User: What is the target, and how does the starting design sit on it?

Model: The target is a bacterial NUDIX domain-containing protein, and the binder is an 81-residue minibinder. All structures here are predictions, and computation, rather than measurement, decides whether a mutation helps, harms or maintains binding.

User: Here are the sequences.

Target: MSAVLSHKLAVLVFLENTAGEQLLIQRAKMPNLGNWSPIGGKIETTQGESPFECAVRETQEEADFTITTADLHLFGMISEKAYEGQSHWLLFLFRCRKPIAHLPSAIDEGHFGYFSREALNELSLPETDRTALWPIYDKYRDCFVALRADCMPGRPLLVEIEEVTPSSCA

Starting design: ESEMERRFRILFEDYFSQLRLILEAAERLASGESGDDDDDDYFSDIDNGSFTPEDIRRLFREARENFERNLQRLSRLFFGQ

Backbone model:
């Protein structure tokens, strides 16, 4: 490793319509160009923004959908080491209880679609999302999980659960 | 629209959408345009200068491989491979 990696903070927000389909964005920019993912973005750390505030803001900005912090459930925290060899990340994973009823218009980051969980099998996803993120969502979306992921390129993804609350969710 | 028709439609629409996005990225690279700086994206601050013609070739290859793999999987699922 020839450079010191920065540590970044971000949120992902899992939104569903009334039919229970996931709102995803197909990325128009690197990294993961052409792949589908939940919406999200970086926490504005210089403004003291909380993860919940960030989730509300990103949902409004990307999906044109107004929610409050009461609509969100924080179901996960992931400490990612060396994602793509570029940065360390601390991710906060939110599920939104309020269903979204419209298909958002395309933005510079990409365009949107709704997919049943099964239909994600036909989509292009980042490999770590297919093997880790979506299984984590499936298992813990009504719980809380804290986990550590070693994402160094050229190695198998290593994921270690650090906390599950309540313990019955383990 | 049947479940089979829906699953195959999604597969083809995803593939063509990927190709369009990769082509648009290739056109930006060929024109010498800087990419948009988007600090609000989860991965948006990775780099400013590593996107290359080799990256474009890799993206097309990966898209084709993903499509072919999923086409085979759906064919087995619905046609009894």
């Amino acid at each position: 490793m020839s450079a010191v990696l920065s540590h970044k903070l971000a949120v992902l927000v899992f939104l569903e319509n009334t039919a229970g389909e996931q709102l995803l964005i197909q990325r128009a920019k690197m990294p993961n160009l052409g792949n589908w993912s939940p919406i999200g973005g970086k926490i504005e750390t210089t403004q003291g923004e909380s993860p919940f505030e960030c989730a509300v803001r990103e949902t409004q900005e990307e999906a044109d959908f107004t929610i409050t912090t009461a609509d969100l459930h924080l179901f996960g925290m992931i400490s990612e080491k060396a994602y793509e060899g570029q940065s360390h990340w601390l991710l906060f994973l939110f599920r939104c209880r309020k269903p979204i009823a419209h298909l958002p218009s395309a933005i510079d980051e990409g365009h949107f679609g709704y997919f049943s969980r099964e239909a994600l099998n036909e989509l292009s996803l980042p490999e770590t999302d297919r093997t880790a993120l979506w299984p984590i969502y499936d298992k813990y979306r009504d719980c809380f999980v804290a986990l550590r992921a070693d994402c160094m390129p050229g190695r198998p993804l290593l994921v270690e659960i650090e906390e599950v609350t309540p313990s019955s969710c383990a | 629209e049947s479940e089979m028709e829906r699953r195959f439609r999604i597969l083809f629409e995803d593939y063509f959408s990927q190709l369009r996005l990769i082509l648009e990225a290739a056109e930006r690279l060929a024109s010498g345009e800087s990419g948009d700086d988007d600090d609000d994206d989860y991965f948006s601050d990775i780099d400013n200068g590593s996107f290359t013609p080799e990256d474009i070739r890799r993206l097309f290859r990966e898209a084709r491989e993903n499509f072919e793999r999923n086409l085979q999987r759906l064919s087995r699922l619905f046609f009894g491979q």

Model: The binder uses two helices and the loop between them. Along helix 1, R7 forms a salt bridge with target E122, D14 hydrogen-bonds to target Q26, W36 and S124, and L21 rests on target Q26 and A28. In the loop, Y42 lies against target A10, W89 and L91, while D45 pairs with target K8 and K42. Helix 2 meets target N121, E122 and S124. Each mutant is compared with the template, the best design so far.

User: What happens with R7Q in helix 1 and F43V in the loop?

Model: The pair is computed to be highly unfavorable, and the mutant cannot be placed reliably on the target. Glutamine lacks the charge R7 uses to pair with target E122, and valine is smaller than the ring that lies on target P31 and Y83. Either loss could matter.

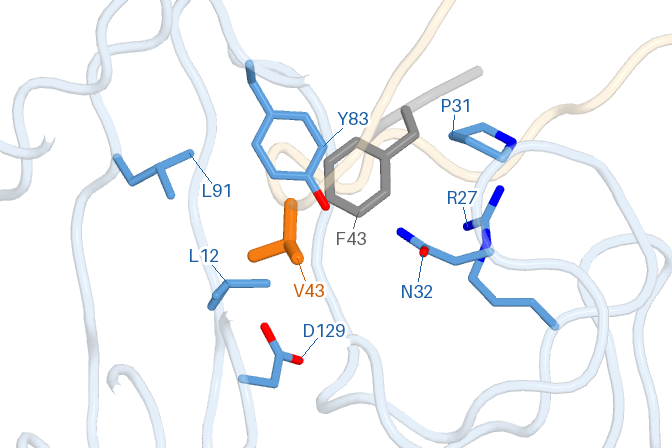
F43V, overlaid on the earlier pose near target P31 and Y83, with the old side chain gray, the new one orange and target residues blue. Here and below, any dashes link polar atoms that lie close in one sampled model; the discussion ignores those that don't recur across predictions.

User: And S17Y in helix 1 with D38N in the loop?

Model: This mutant is expected to be a much weaker binder, with an uncertain pose. S17 hydrogen-bonds to target Q26 and H111, where a tyrosine may be too bulky. D38 only grazes target K29, but its share in the result is unknown.

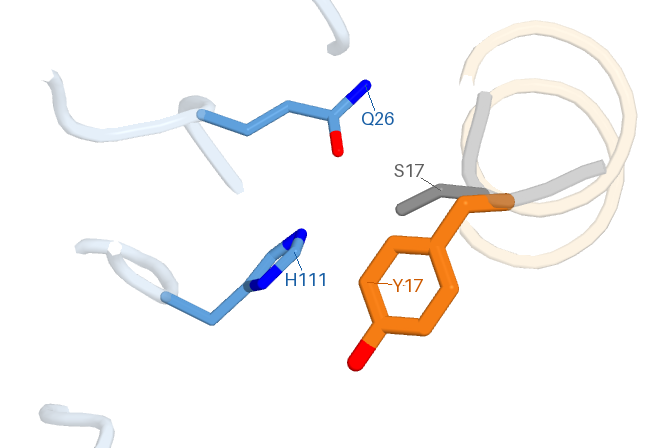
S17Y beside target Q26 and H111.

User: What about I10L, Y42F and L74Y, spread across both helices and the loop?

Model: The modelled interface deteriorates sharply. L10 loses isoleucine's hold on target F115, and F42 keeps target W89 but leaves A10 and L91. Y74 adds a hydrogen bond to target E122, which apparently cannot offset the lost packing. No single mutation can be blamed.

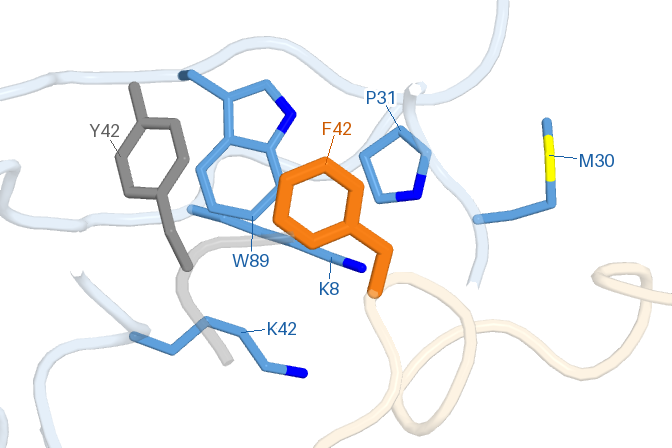
Y42F near target P31 and W89, with the old binder overlaid on the new pose.

User: How do R28F, Y42E and N70L fare?

Model: Together they are computed to be very unfavorable, and no dependable pose emerges. Phenylalanine cannot make R28's hydrogen bond to the backbone of target A28, and E42 would bring a charge to the nonpolar patch of target A10, W89 and L91. Both are plausible causes, while N70 has little target contact to lose.

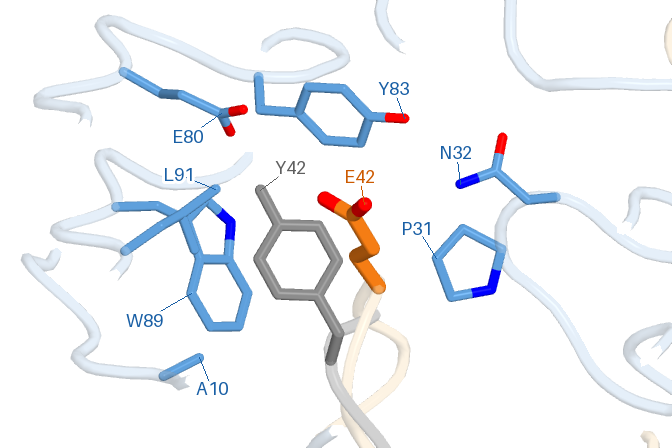
Y42E among target A10, E80, W89 and L91.

User: What do F43H and D45Y in the loop do, together with N66S in helix 2?

Model: The modelled interface improves, and this mutant becomes the template. Like phenylalanine, H43 lies against target Y83, but its polar ring also hydrogen-bonds to that residue and to target E80, and it reaches W89. Y45 trades the salt bridges to target K8 and K42 for packing on Q86, while S66 gives up a hydrogen bond to target S124. Histidine's mix of packing and polarity may help, though its effect is not isolated.

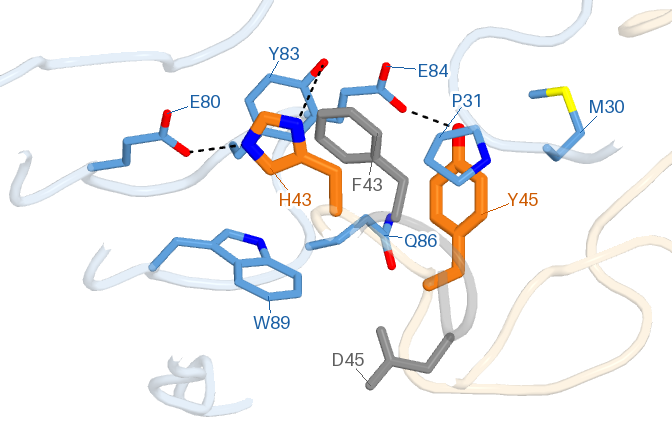
F43H and D45Y near target E80, Y83, Q86 and W89.

User: And D41S in the loop with N70R in helix 2?

Model: A stronger binder is expected, so both carry forward into the template. S41 loses a salt bridge to target R27 but removes a negative charge close to target E62. The longer R70 hydrogen-bonds to the backbone of target E122 and lies along L123 and S124, despite the like charge of target R130 nearby. Less repulsion at 41 or more reach at 70 could explain the gain.

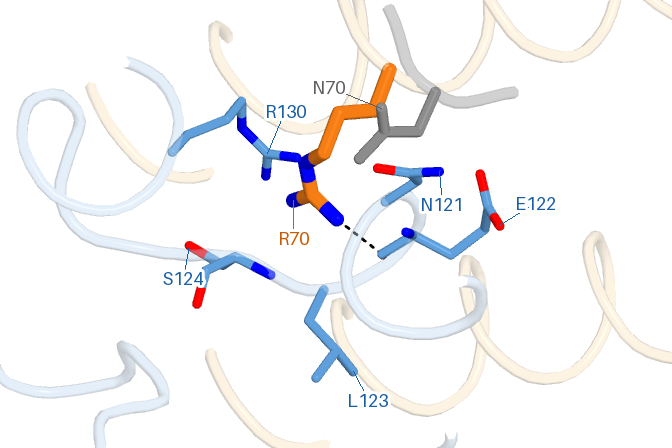
N70R with target E122, L123, S124 and R130.

User: What about R20K in helix 1?

Model: It is computed to be neutral, and the template stands. R20 only brushes target H111, and lysine makes no lasting contact, so little seems to be at stake.

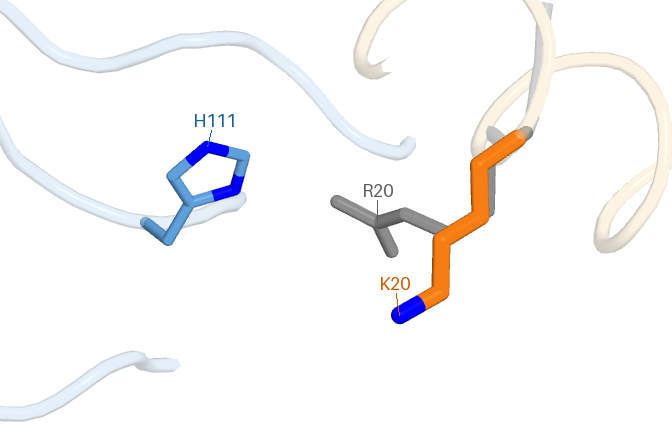
R20K near target H111.

User: How does D14N, also in helix 1, compare?

Model: The modelled interface holds about level. Asparagine keeps the hydrogen bonds to target W36 and the S124 backbone and adds one to the S124 side chain, while binder R70 loses some contact. The negative charge at 14 appears dispensable, and the template keeps D14.

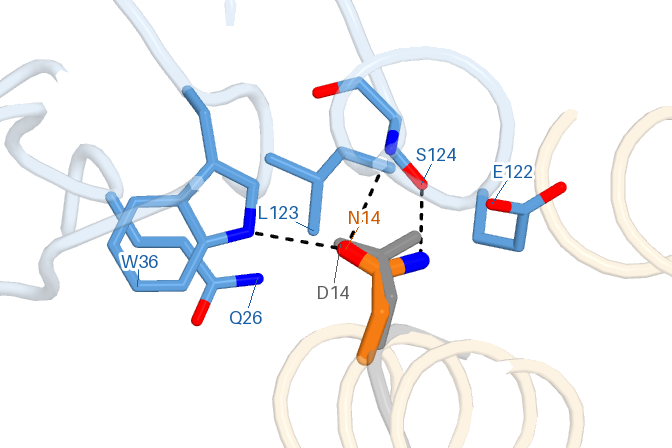
D14N among target W36, L123 and S124.

User: And L21G, further along that helix?

Model: The mutant is expected to be a far weaker binder. Leucine covers target Q26 and A28, whereas glycine has no side chain and merely skims target L33. The lost packing is the likely cause, and glycine may also loosen the helix.

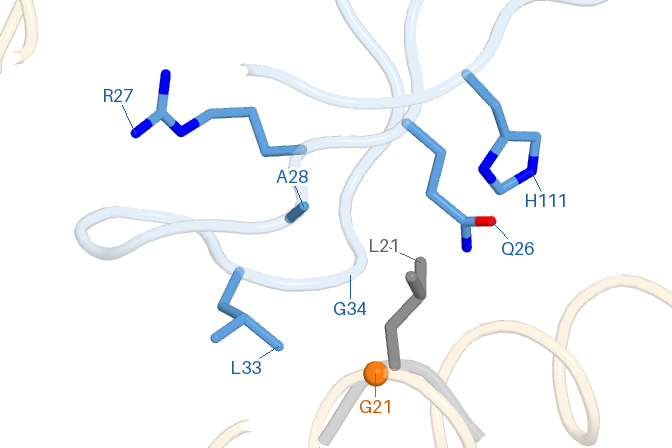
L21G near target Q26, A28 and L33.

User: What does F51L do in the loop?

Model: Predicted binding is essentially unchanged, and so is the template. Leucine rests on target M30 just as phenylalanine does, suggesting that this nonpolar contact needs no aromatic ring.

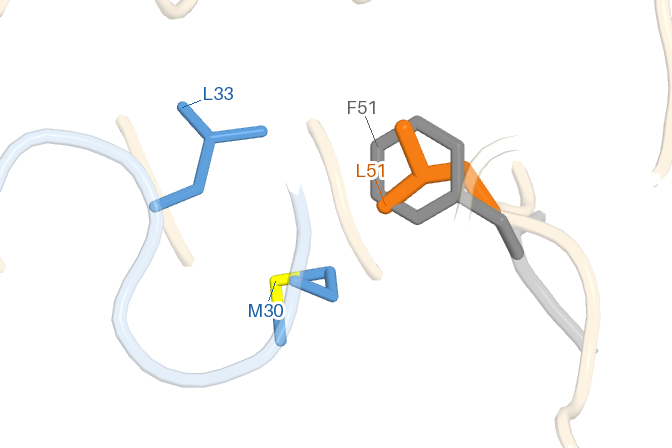
F51L beside target M30 and L33.

User: Returning to position 14, what about D14S?

Model: This mutation is computed to be favorable and joins the template. Serine hydrogen-bonds to target W36 and to both the side chain and backbone of S124, and packs against L123. Elsewhere, binder Y45 gains a hydrogen bond to target E84, while binder Q18 loses one to target S124. Asparagine has the same partners without the benefit, so serine's smaller size may be what helps.

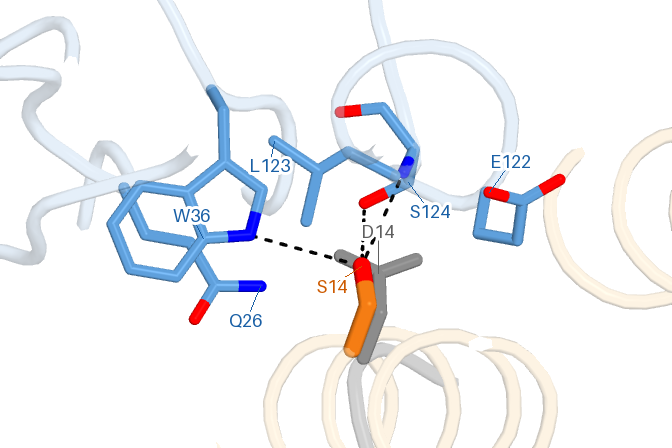
D14S among target W36, L123 and S124.

User: And D36E in the loop?

Model: It is expected to bind about as well, so D36 stays. The backbone hydrogen bond to target M30 disappears, as does binder R73's salt bridge to target E122. The contacts do not explain why these losses cost so little.

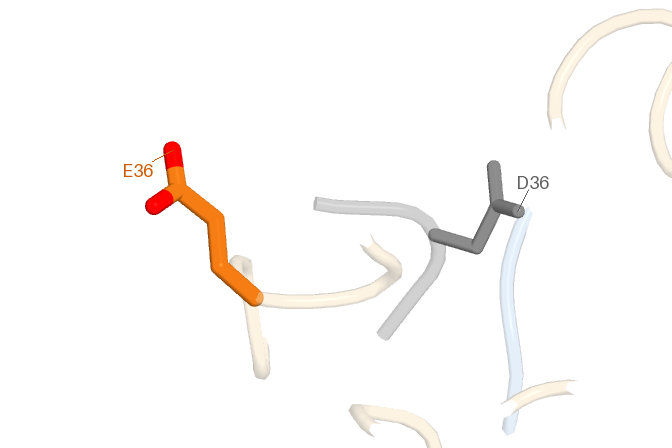
D36E, with the old binder overlaid on the new pose and no target residue near enough to draw.

User: What comes of Q18I in helix 1?

Model: The modelled interface deteriorates badly. Isoleucine still lies against target G34 and reaches S124, but it cannot make glutamine's hydrogen bond to target N35. Binder S14 and R28 also lose hydrogen bonds, to target S124 and A28 respectively. A branched, nonpolar side chain probably disturbs this polar network.

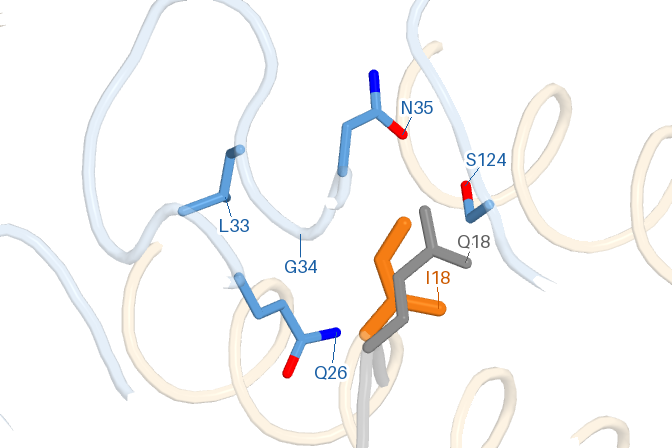
Q18I near target G34, N35 and S124.

User: How about R6F in helix 1 with D37I in the loop?

Model: The pair is computed to be neither favorable nor unfavorable, and is not kept. F6 settles on target A119, which arginine hardly reaches, while I37 draws away from target M30. Small gains and losses may cancel.

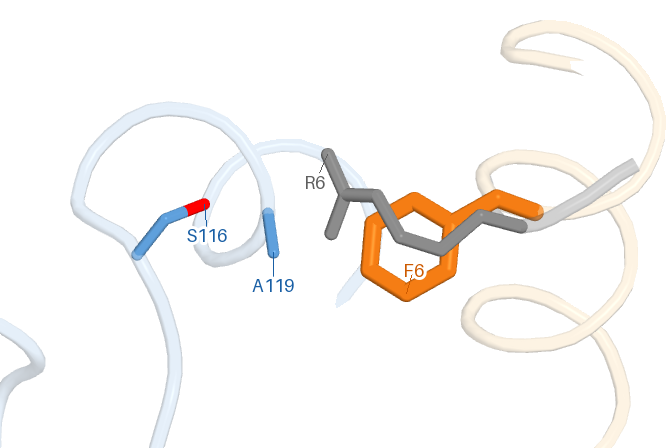
R6F beside target S116 and A119.

User: And the loop mutation D40N?

Model: The modelled interface is about as good as before, leaving the template in place. The backbone hydrogen bond to target K42 survives, as it needs no particular side chain. Asparagine adds a hydrogen bond to target E58, but binder Y45 loses its own to target E84.

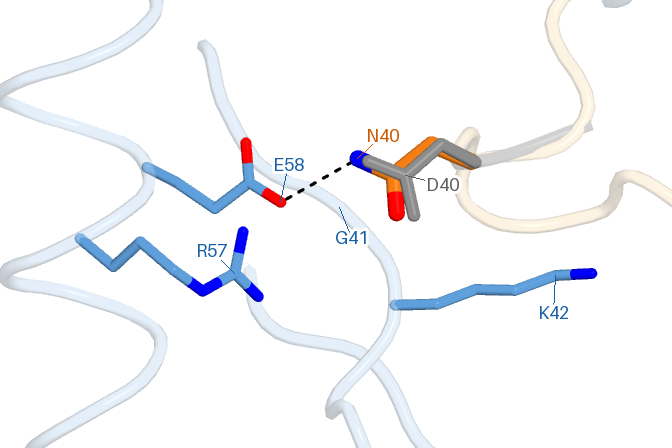
D40N near target K42 and E58.

User: What do R6N, R7K and L11R do together in helix 1?

Model: A much weaker binder is expected. N6 has no consistent target contact, K7 loses the salt bridge to target E122, and R11 takes it over. Further along, binder S14 and Q18 lose hydrogen bonds to target S124 and N35. Moving the charge may unsettle the helix, though the mutations' separate effects are unknown.

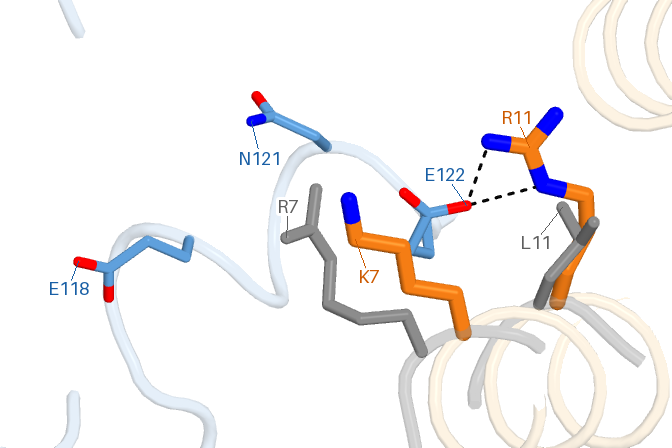
R7K and L11R near target E118, N121 and E122.

User: What about Y42M in the loop?

Model: It is computed to be roughly neutral, and Y42 remains. Methionine gives up target E80 and W89 but still packs against A10, L12 and L91. Filling that nonpolar patch seems to matter more than the ring or its hydroxyl.

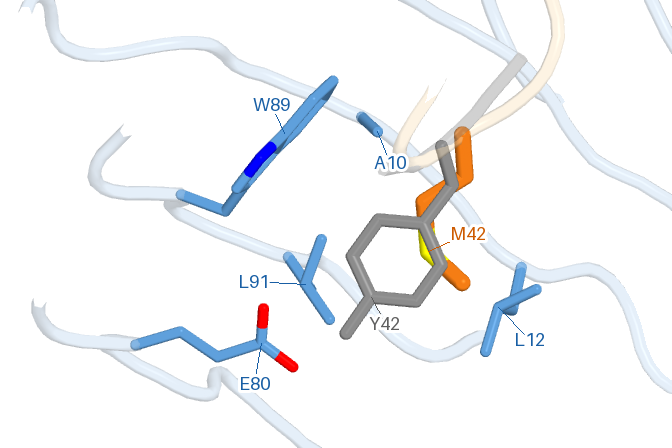
Y42M among target A10, L12, E80, W89 and L91.

User: And R6F combined with Y42P and Y45D?

Model: Expected binding stays much the same, so the template does too. F6 again meets target A119. P42 keeps target A10 and reaches G40 and G41, while D45 regains the salt bridge to target K8 and hydrogen-bonds to S87. The loop appears to have another workable arrangement, with new contacts perhaps compensating for the lost rings.

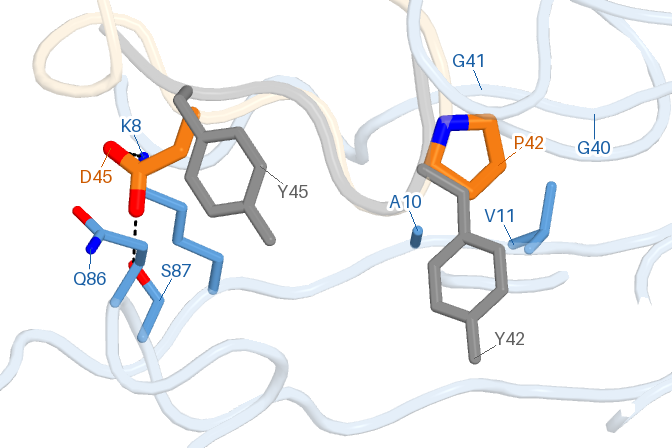
Y42P and Y45D near target K8, A10, G40, G41, Q86 and S87.

User: Which design is best overall?

Model: The one carrying D14S, D41S, F43H, D45Y, N66S and N70R. It is expected to be a much stronger binder than the starting design, and its interface is modelled with confidence.

Final design: ESEMERRFRILFESYFSQLRLILEAAERLASGESGDDDDDSYHSYIDNGSFTPEDIRRLFREARESFERRLQRLSRLFFGQ

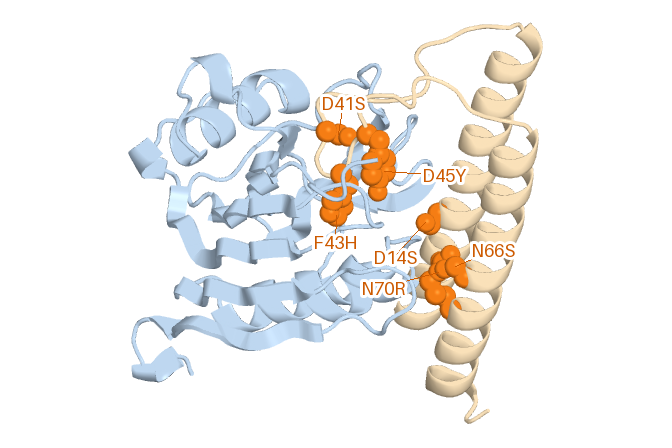
The whole final complex, with the target pale blue, the binder pale orange and side chains that differ from the start as orange spheres.

User: So what does this target want from a binder?

Model: The predictions are clearest for helix 1. They favor a small hydrogen-bonding residue at 14, facing target W36 and S124, a polar glutamine at 18 for target N35, and a substantial nonpolar side chain at 21 over target Q26 and A28. Keeping R7 and L11 against target E122, I10 against F115 and S17 against Q26 also looks prudent, although these only change alongside other mutations.

In the loop, the predictions favor an uncharged residue at 42 that packs against target A10, with tyrosine and methionine performing alike. H43, which both packs and hydrogen-bonds around target E80 and Y83, belongs to a favorable combination. So do the neutral S41 and, in helix 2, the long R70 over target L123 and S124. Positions 20, 36, 40 and 51 tolerate conservative changes.

The predictions argue against glycine at 21 and isoleucine at 18 and, less certainly, against bulk at 17, a negative charge at 42 or replacing the arginine at 7.